# Shaping a minibinder against phage 186 repressor CI

The target is repressor protein CI from Escherichia phage 186, which keeps the phage's lytic genes switched off. The site lies in its N-terminal region, where helices and neighboring loops present a largely nonpolar surface with some polar groups.

Target sequence: MRIDSLGWSNVDVLDRICEAYGFSQKIQLANHFDIASSSLSNRYTRGAISYDFAAHCALETGANLQWLLTGEGEAFVNNRESSDAKRIEGFTLSEEILKSDKQLSVDAQFFTKPLTDGMAIRSEGKIYFVDKQASLSDGLWLVDIEGAISIRELTKLPGRKLHVAGGKVPFECGIDDIKTLGRVVGVYSEVN

Starting binder, 87 residues: SDADESLLFAMIEMISTGRFEREGLEKILAGLEEAAKMTDPELAGKIYSGAGKVRELLRNGSKDKGLYHRYMVYLFYYFVQVVERNQ

Predicted complex (target, then binder):
Amino acid sequence: MRIDSLGWSNVDVLDRICEAYGFSQKIQLANHFDIASSSLSNRYTRGAISYDFAAHCALETGANLQWLLTGEGEAFVNNRESSDAKRIEGFTLSEEILKSDKQLSVDAQFFTKPLTDGMAIRSEGKIYFVDKQASLSDGLWLVDIEGAISIRELTKLPGRKLHVAGGKVPFECGIDDIKTLGRVVGVYSEVN
Amino acid sequence: SDADESLLFAMIEMISTGRFEREGLEKILAGLEEAAKMTDPELAGKIYSGAGKVRELLRNGSKDKGLYHRYMVYLFYYFVQVVERNQ
Repeated sequence: MRIDSLGWSNVDVLDRICEAYGFSQKIQLANHFDIASSSLSNRYTRGAISYDFAAHCALETGANLQWLLTGEGEAFVNNRESSDAKRIEGFTLSEEILKSDKQLSVDAQFFTKPLTDGMAIRSEGKIYFVDKQASLSDGLWLVDIEGAISIRELTKLPGRKLHVAGGKVPFECGIDDIKTLGRVVGVYSEVN
Repeated sequence: SDADESLLFAMIEMISTGRFEREGLEKILAGLEEAAKMTDPELAGKIYSGAGKVRELLRNGSKDKGLYHRYMVYLFYYFVQVVERNQ
């Protein structure tokens, strides 16, 4: 079976692609895909379906691929509902002990940066969002100090050392003297 | 072919609805890999690589609709090329 025999109109496909991008002139479409106007004109006059443009359009605009190709269905698909929900492993940190707790589900828009491998740490009326894949850098970290788990401010020092703050007394140690479990990338705190 | 047409429509429906369920994905990926056997090695490699990435998402239990959508749209584009080259 030839794909171009499916009875679809490439003129209509390209027109819906223009609609999805908000283009009123064909030259805008040619410029967007970085092709000559003559190349776009050839696409309009040939029967071959512009699947490459349709696929890119669906990715860039959220336009419904079925609607782009056939005109059927909703023009835009809300793919954000499922991809907007981010499930994060939940924990409670109390008395320097980390215990598993309920998962947290948040809208993906809650984070300004993606959190791909994270933890939600409930501690002292706050929720700390931790990135387990972060490389050691200055900032707030979930750490394990000789079996005691806590959230500390770390600063890198010359000589492969760290300044560790956030307890009653700050101290310095070798980078290898503590285990860094993940970097705090966000804090939720209710105010009242 | 009828099989190619059925696979094409199944992919369009899945991509458009955003319902990326294991059973449906596994059926589509198997069909894509079967179609890839009859095309040039470079294009087949892209299909196998993309299918492997989707299977990795399934194995890890990923719920990231955006990633499934992205890989499935790329696989759709490669599959169209397979069908066109086999004409």

The binder's first helix lies against target L6, W8, L65 and L69, with binder S16 hydrogen-bonding to N64 and the backbone of Q66. Its fourth helix covers target Y51, D52, A55 and L59. All structures here are computed, and every verdict on binding is a prediction from a modeled interface, not a measurement.

## 1. F76W

What happens when F76W enlarges an aromatic side chain on the binder's fourth helix?

The change is predicted to boost binding greatly. Tryptophan meets target Y51, L65 and L69, as phenylalanine does, and binder Y77 now reaches target A55. The broader ring probably fills this nonpolar patch more completely. This becomes the working design.

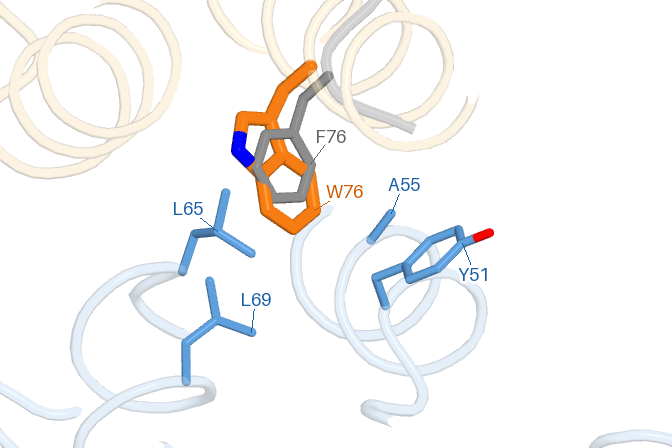
F76W, with the old side chain in gray, the new in orange, and target Y51, A55, L65 and L69 in blue. Dashes in these pictures mark polar contacts in a single prediction; the discussion ignores those that don't recur across predictions.

## 2. Q87W

What does another tryptophan, Q87W, do at the binder's end?

Predicted binding hardly moves. Either residue rests against target M1 and R2 and hydrogen-bonds to the M1 backbone, so the ring finds no new partner. Binder K65 and Y77 lose touch with target N79 and A55, respectively. Q87 stays.

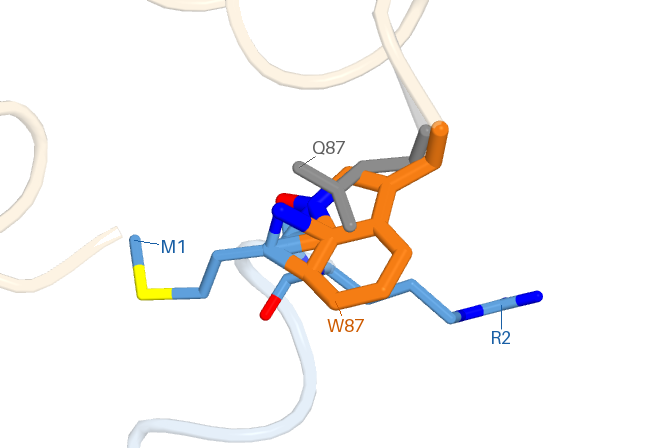
Q87W beside target M1 and R2.

## 3. Y77I

How does the design fare when Y77I trades a ring for a branched chain?

The calculation is essentially indifferent. Isoleucine keeps tyrosine's contacts with target Y51, D52 and A55, suggesting that the ring and hydroxyl are dispensable. Elsewhere, gains include a salt bridge from binder D64 to target R87, while losses include binder I12 against target L69. The working design stands.

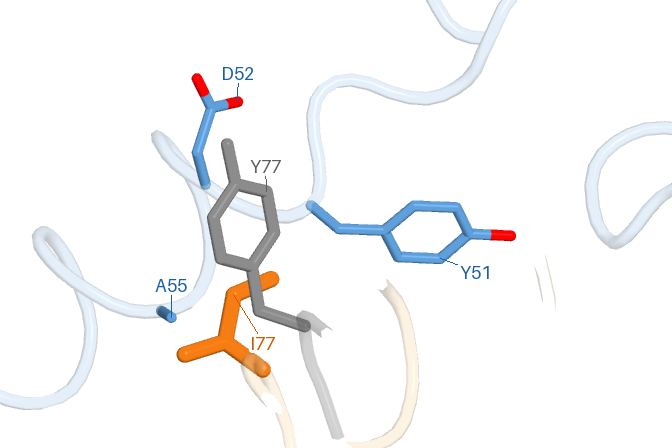
Y77I with target Y51, D52 and A55.

## 4. Y77R and Q87W

What if Y77R introduces a positive charge, together with Q87W?

The pair is strongly disfavored by the calculation and is dropped. Arginine might seem a partner for target D52, but the binder can no longer be placed reliably. Since Q87W alone is neutral, the likelier problem is a charge where tyrosine covers target Y51 and A55.

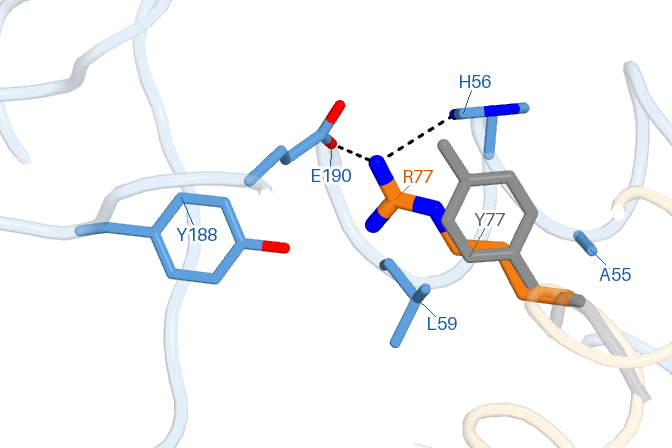
Y77R near target A55, H56 and L59, with the old binder laid onto the new pose.

## 5. I12S and Y77V

Where do two smaller side chains, I12S and Y77V, lead?

They are expected to hurt badly, and neither is kept. Binder I12 normally nestles against target W8, Q66 and L69, and small, polar serine plausibly leaves that surface uncovered. Valine may also be too short at 77, but the uncertain pose cannot settle either explanation.

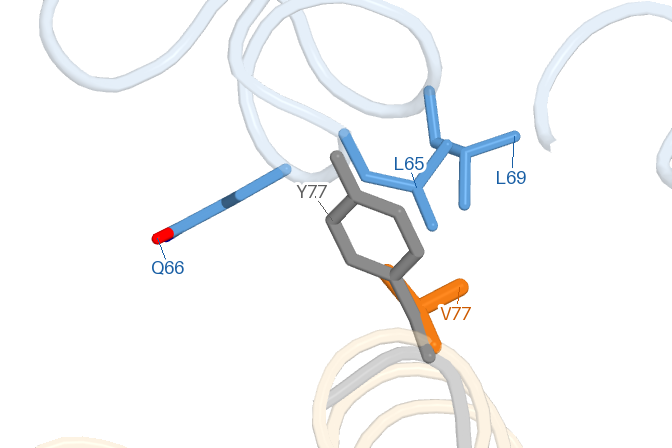
Y77V with target L65, Q66 and L69, the old binder overlaid on the new pose.

## 6. E26L and Y77L

What should we expect from two leucines, E26L and Y77L?

Together they are expected to help, and both enter the working design. Binder L77 retains tyrosine's partners, target Y51, D52 and A55, while position 26 on the second helix has no lasting target contact before or after. Leucine may fit better at 77 or stabilize the helix at 26; the contacts do not explain the gain.

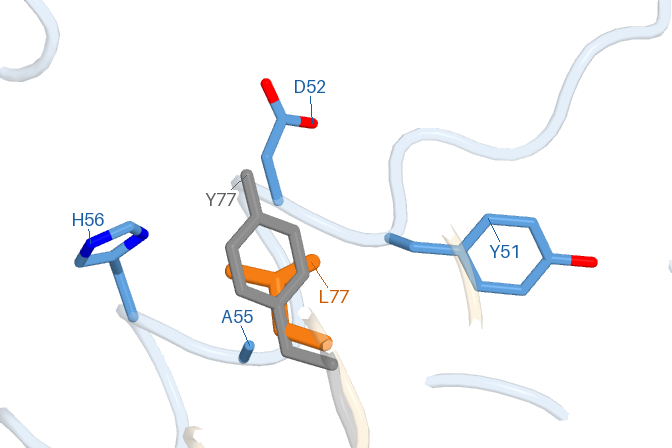
Y77L among target Y51, D52, A55 and H56.

## 7. G24N and A51V

How do G24N and A51V, on the binder's second and third helices, affect things?

Expected binding stays about level. Neither position steadily engages the target in either form. Binder K63 gains hydrogen bonds with target S83 to no evident benefit, and both changes are left behind.

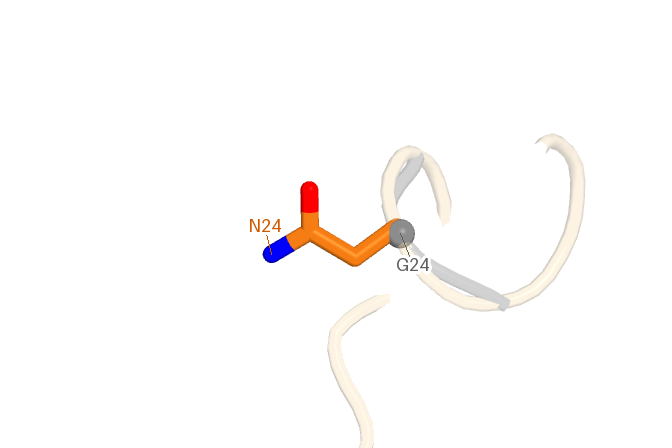
G24N, with the old binder laid onto the new pose and no target residue close enough to draw.

## 8. W76I and V80I

What follows when W76I and V80I put two isoleucines on the fourth helix?

They are predicted to diminish binding sharply, and the working design is unchanged. Binder W76 had covered target Y51, L65 and L69, and V80 had met I3 and Y51; now no dependable pose emerges. Losing the large ring is a plausible cause, though crowding at 80 could contribute.

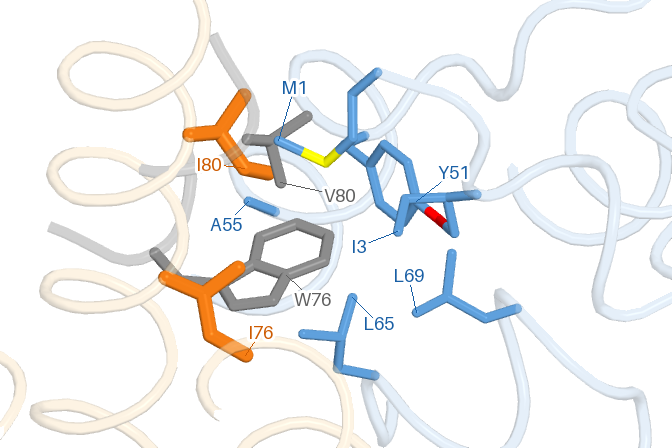
W76I and V80I with target M1, I3, Y51, A55, L65 and L69.

## 9. I12S and S16L

What if I12S and S16L swap the polar and nonpolar character of two first-helix positions?

The calculation heavily disfavors the swap, which is discarded. The new placement is uncertain, but serine offers little to replace isoleucine against target Q66 and L69. Nor can leucine's side chain reproduce the hydrogen bonds to target N64 and Q66. Either loss could matter.

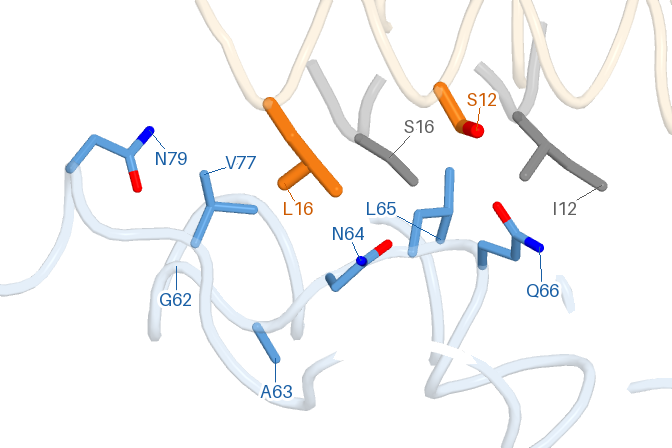
I12S and S16L near target N64, L65, Q66, V77 and N79.

## 10. L8F and Y74L

How does adding a ring with L8F while removing one with Y74L play out?

This combination is favored by the calculation and becomes the working design. Binder L8 touched only target I3, whereas F8 reaches M1, L6, W8 and Y51. Position 74 stays against target L59. Binder S16 adds a backbone hydrogen bond to target N64, and binder W76 picks up A55. A ring among aromatic neighbors is an appealing explanation, although neither change is tested alone.

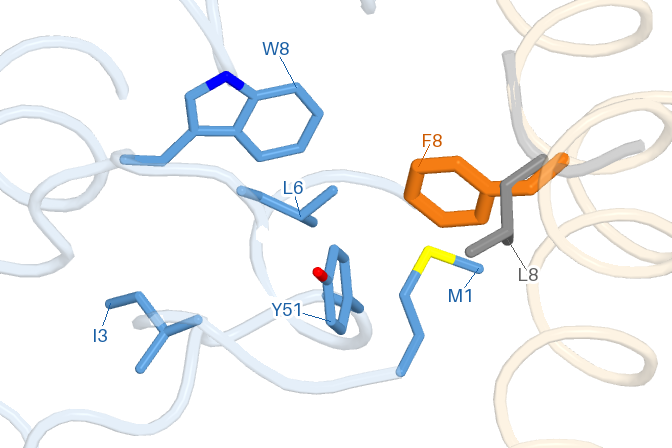
L8F with target M1, I3, L6, W8 and Y51.

## 11. V73A and W76F

What comes of trimming the fourth helix's side chains with V73A and W76F?

A large drop in binding is predicted, so V73 and W76 remain. Alanine loses valine's hold on target A55 and L59, while phenylalanine keeps A55 and L65 but gives up Y51 and L69. The binder shifts, and its F8 and F9 leave target W8. Bulk here appears to help seat both helices.

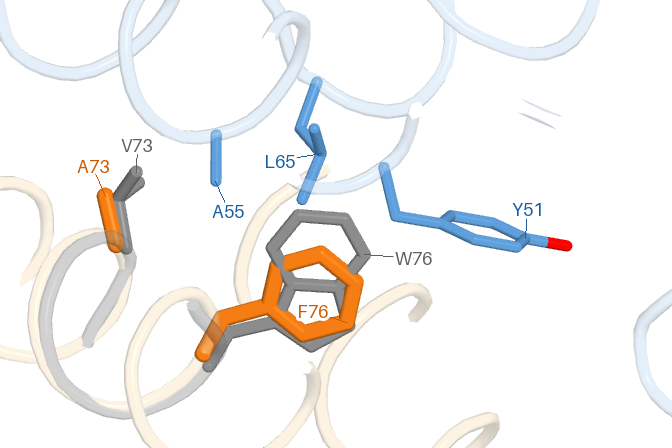
V73A and W76F by target Y51, A55 and L65, the old binder superimposed on the new pose.

## 12. F8N and R70W

What is the balance when F8N removes an aromatic residue and R70W supplies one?

The trade is expected to hurt severely and is not adopted. Asparagine seems poorly suited to replace F8 among target L6, W8 and Y51, and tryptophan may not fit where arginine lies along target L59. Without a trustworthy pose, both remain guesses.

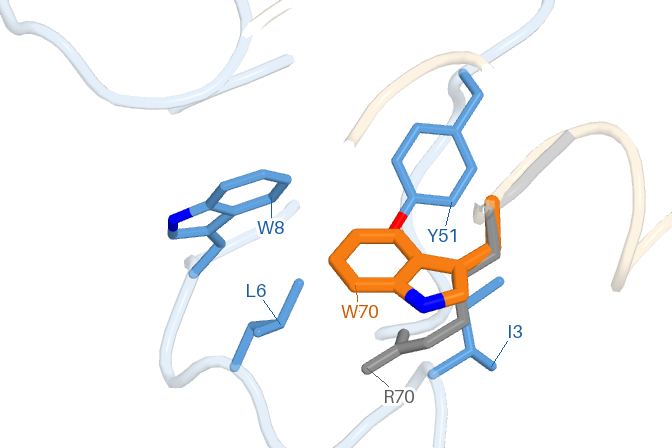
R70W with target I3, L6, W8 and Y51, the old binder laid onto the new pose.

## 13. F8W and L77N

And if F8W enlarges that ring while L77N adds a polar amide?

Predicted binding falls steeply, and F8 and L77 stay. The model finds no convincing arrangement. Tryptophan could overfill phenylalanine's space beside target W8, or asparagine could be too polar for leucine's place against target Y51 and A55.

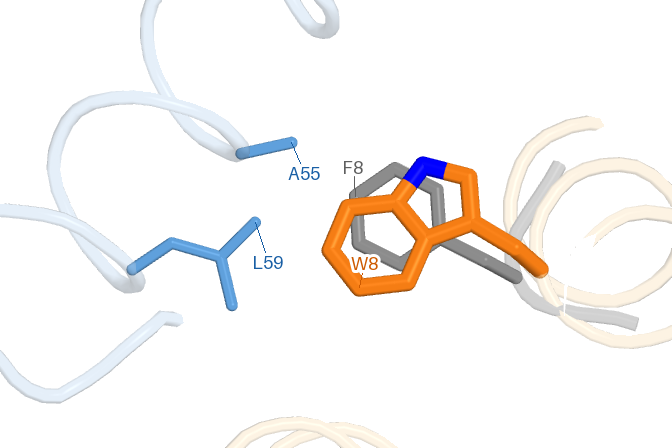
F8W near target A55 and L59, with the old binder overlaid on the new pose.

## 14. L74E and L77I

What happens when L74E and L77I replace two fourth-helix leucines?

They are expected to make little difference and are not retained. Isoleucine preserves the contacts with target Y51, D52 and A55, while glutamate only grazes leucine's partner, target L59. Close packing at 74 may be unnecessary, or new contacts, such as binder E84 against target I3, may compensate.

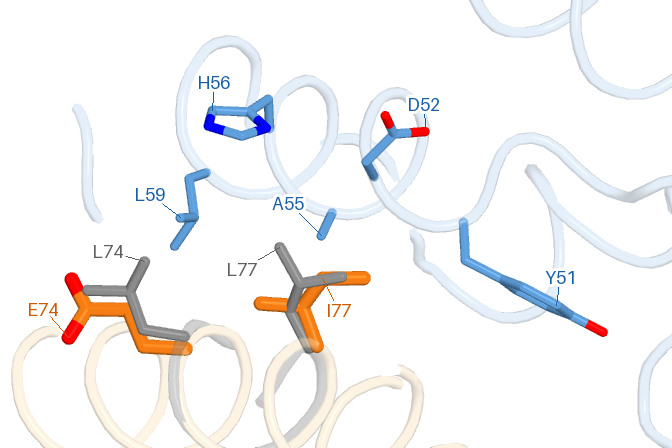
L74E and L77I alongside target Y51, D52, A55, H56 and L59.

## 15. I15M and V83I

What do the nonpolar exchanges I15M and V83I bring?

The calculation has no real preference, so the working design holds. Binder position 15 still meets target L65, and 83 moves from target M1 to I3. Binder S16 also rearranges its hydrogen bonds. Both changed positions seem to tolerate another nonpolar shape.

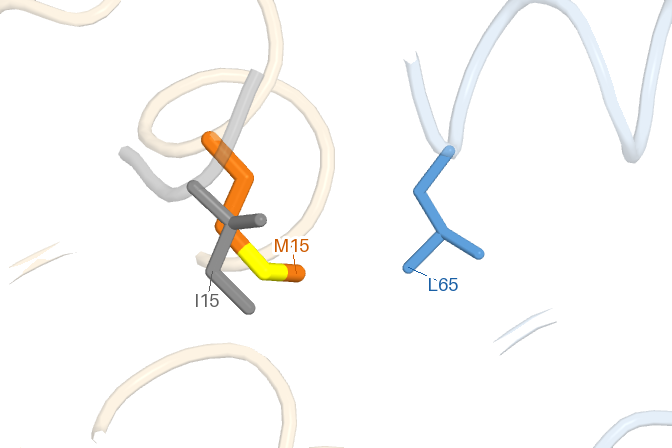
I15M next to target L65.

## What does this target want from a binder?

The best design overall is design 10, carrying L8F, E26L, Y74L, F76W and Y77L. It is predicted to bind far better than the start, with a confidently modeled interface.

Final sequence: SDADESLFFAMIEMISTGRFEREGLLKILAGLEEAAKMTDPELAGKIYSGAGKVRELLRNGSKDKGLYHRYMVLLWLYFVQVVERNQ

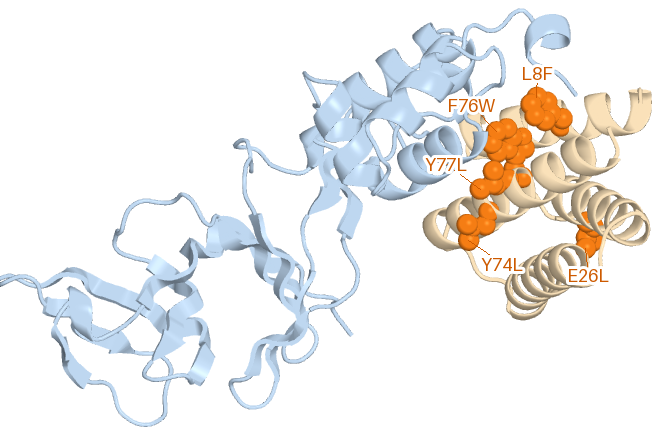
The final complex, with the target pale blue, the binder pale orange, and side chains that differ from the start as orange spheres.

The predictions favor a nonpolar face built from two helices. The clearest preference is tryptophan at binder position 76, spanning target Y51, A55, L65 and L69. Nearby, they favor keeping V73 against target A55 and L59, and a sizable nonpolar residue such as leucine or isoleucine at 77.

On the first helix, the favored design sets aromatic F8 and F9 against target L6 and W8, nonpolar I12 against Q66 and L69, and small, polar S16 where it can hydrogen-bond to N64 and Q66. Binder positions 15, 74, 83 and 87 appear more forgiving.

The predictions argue against shrinking binder residues 73 and 76, placing strongly polar or charged side chains at 8, 12 or 77, and removing the hydroxyl at 16. Most of these warnings come from paired changes, so each position's share remains an inference.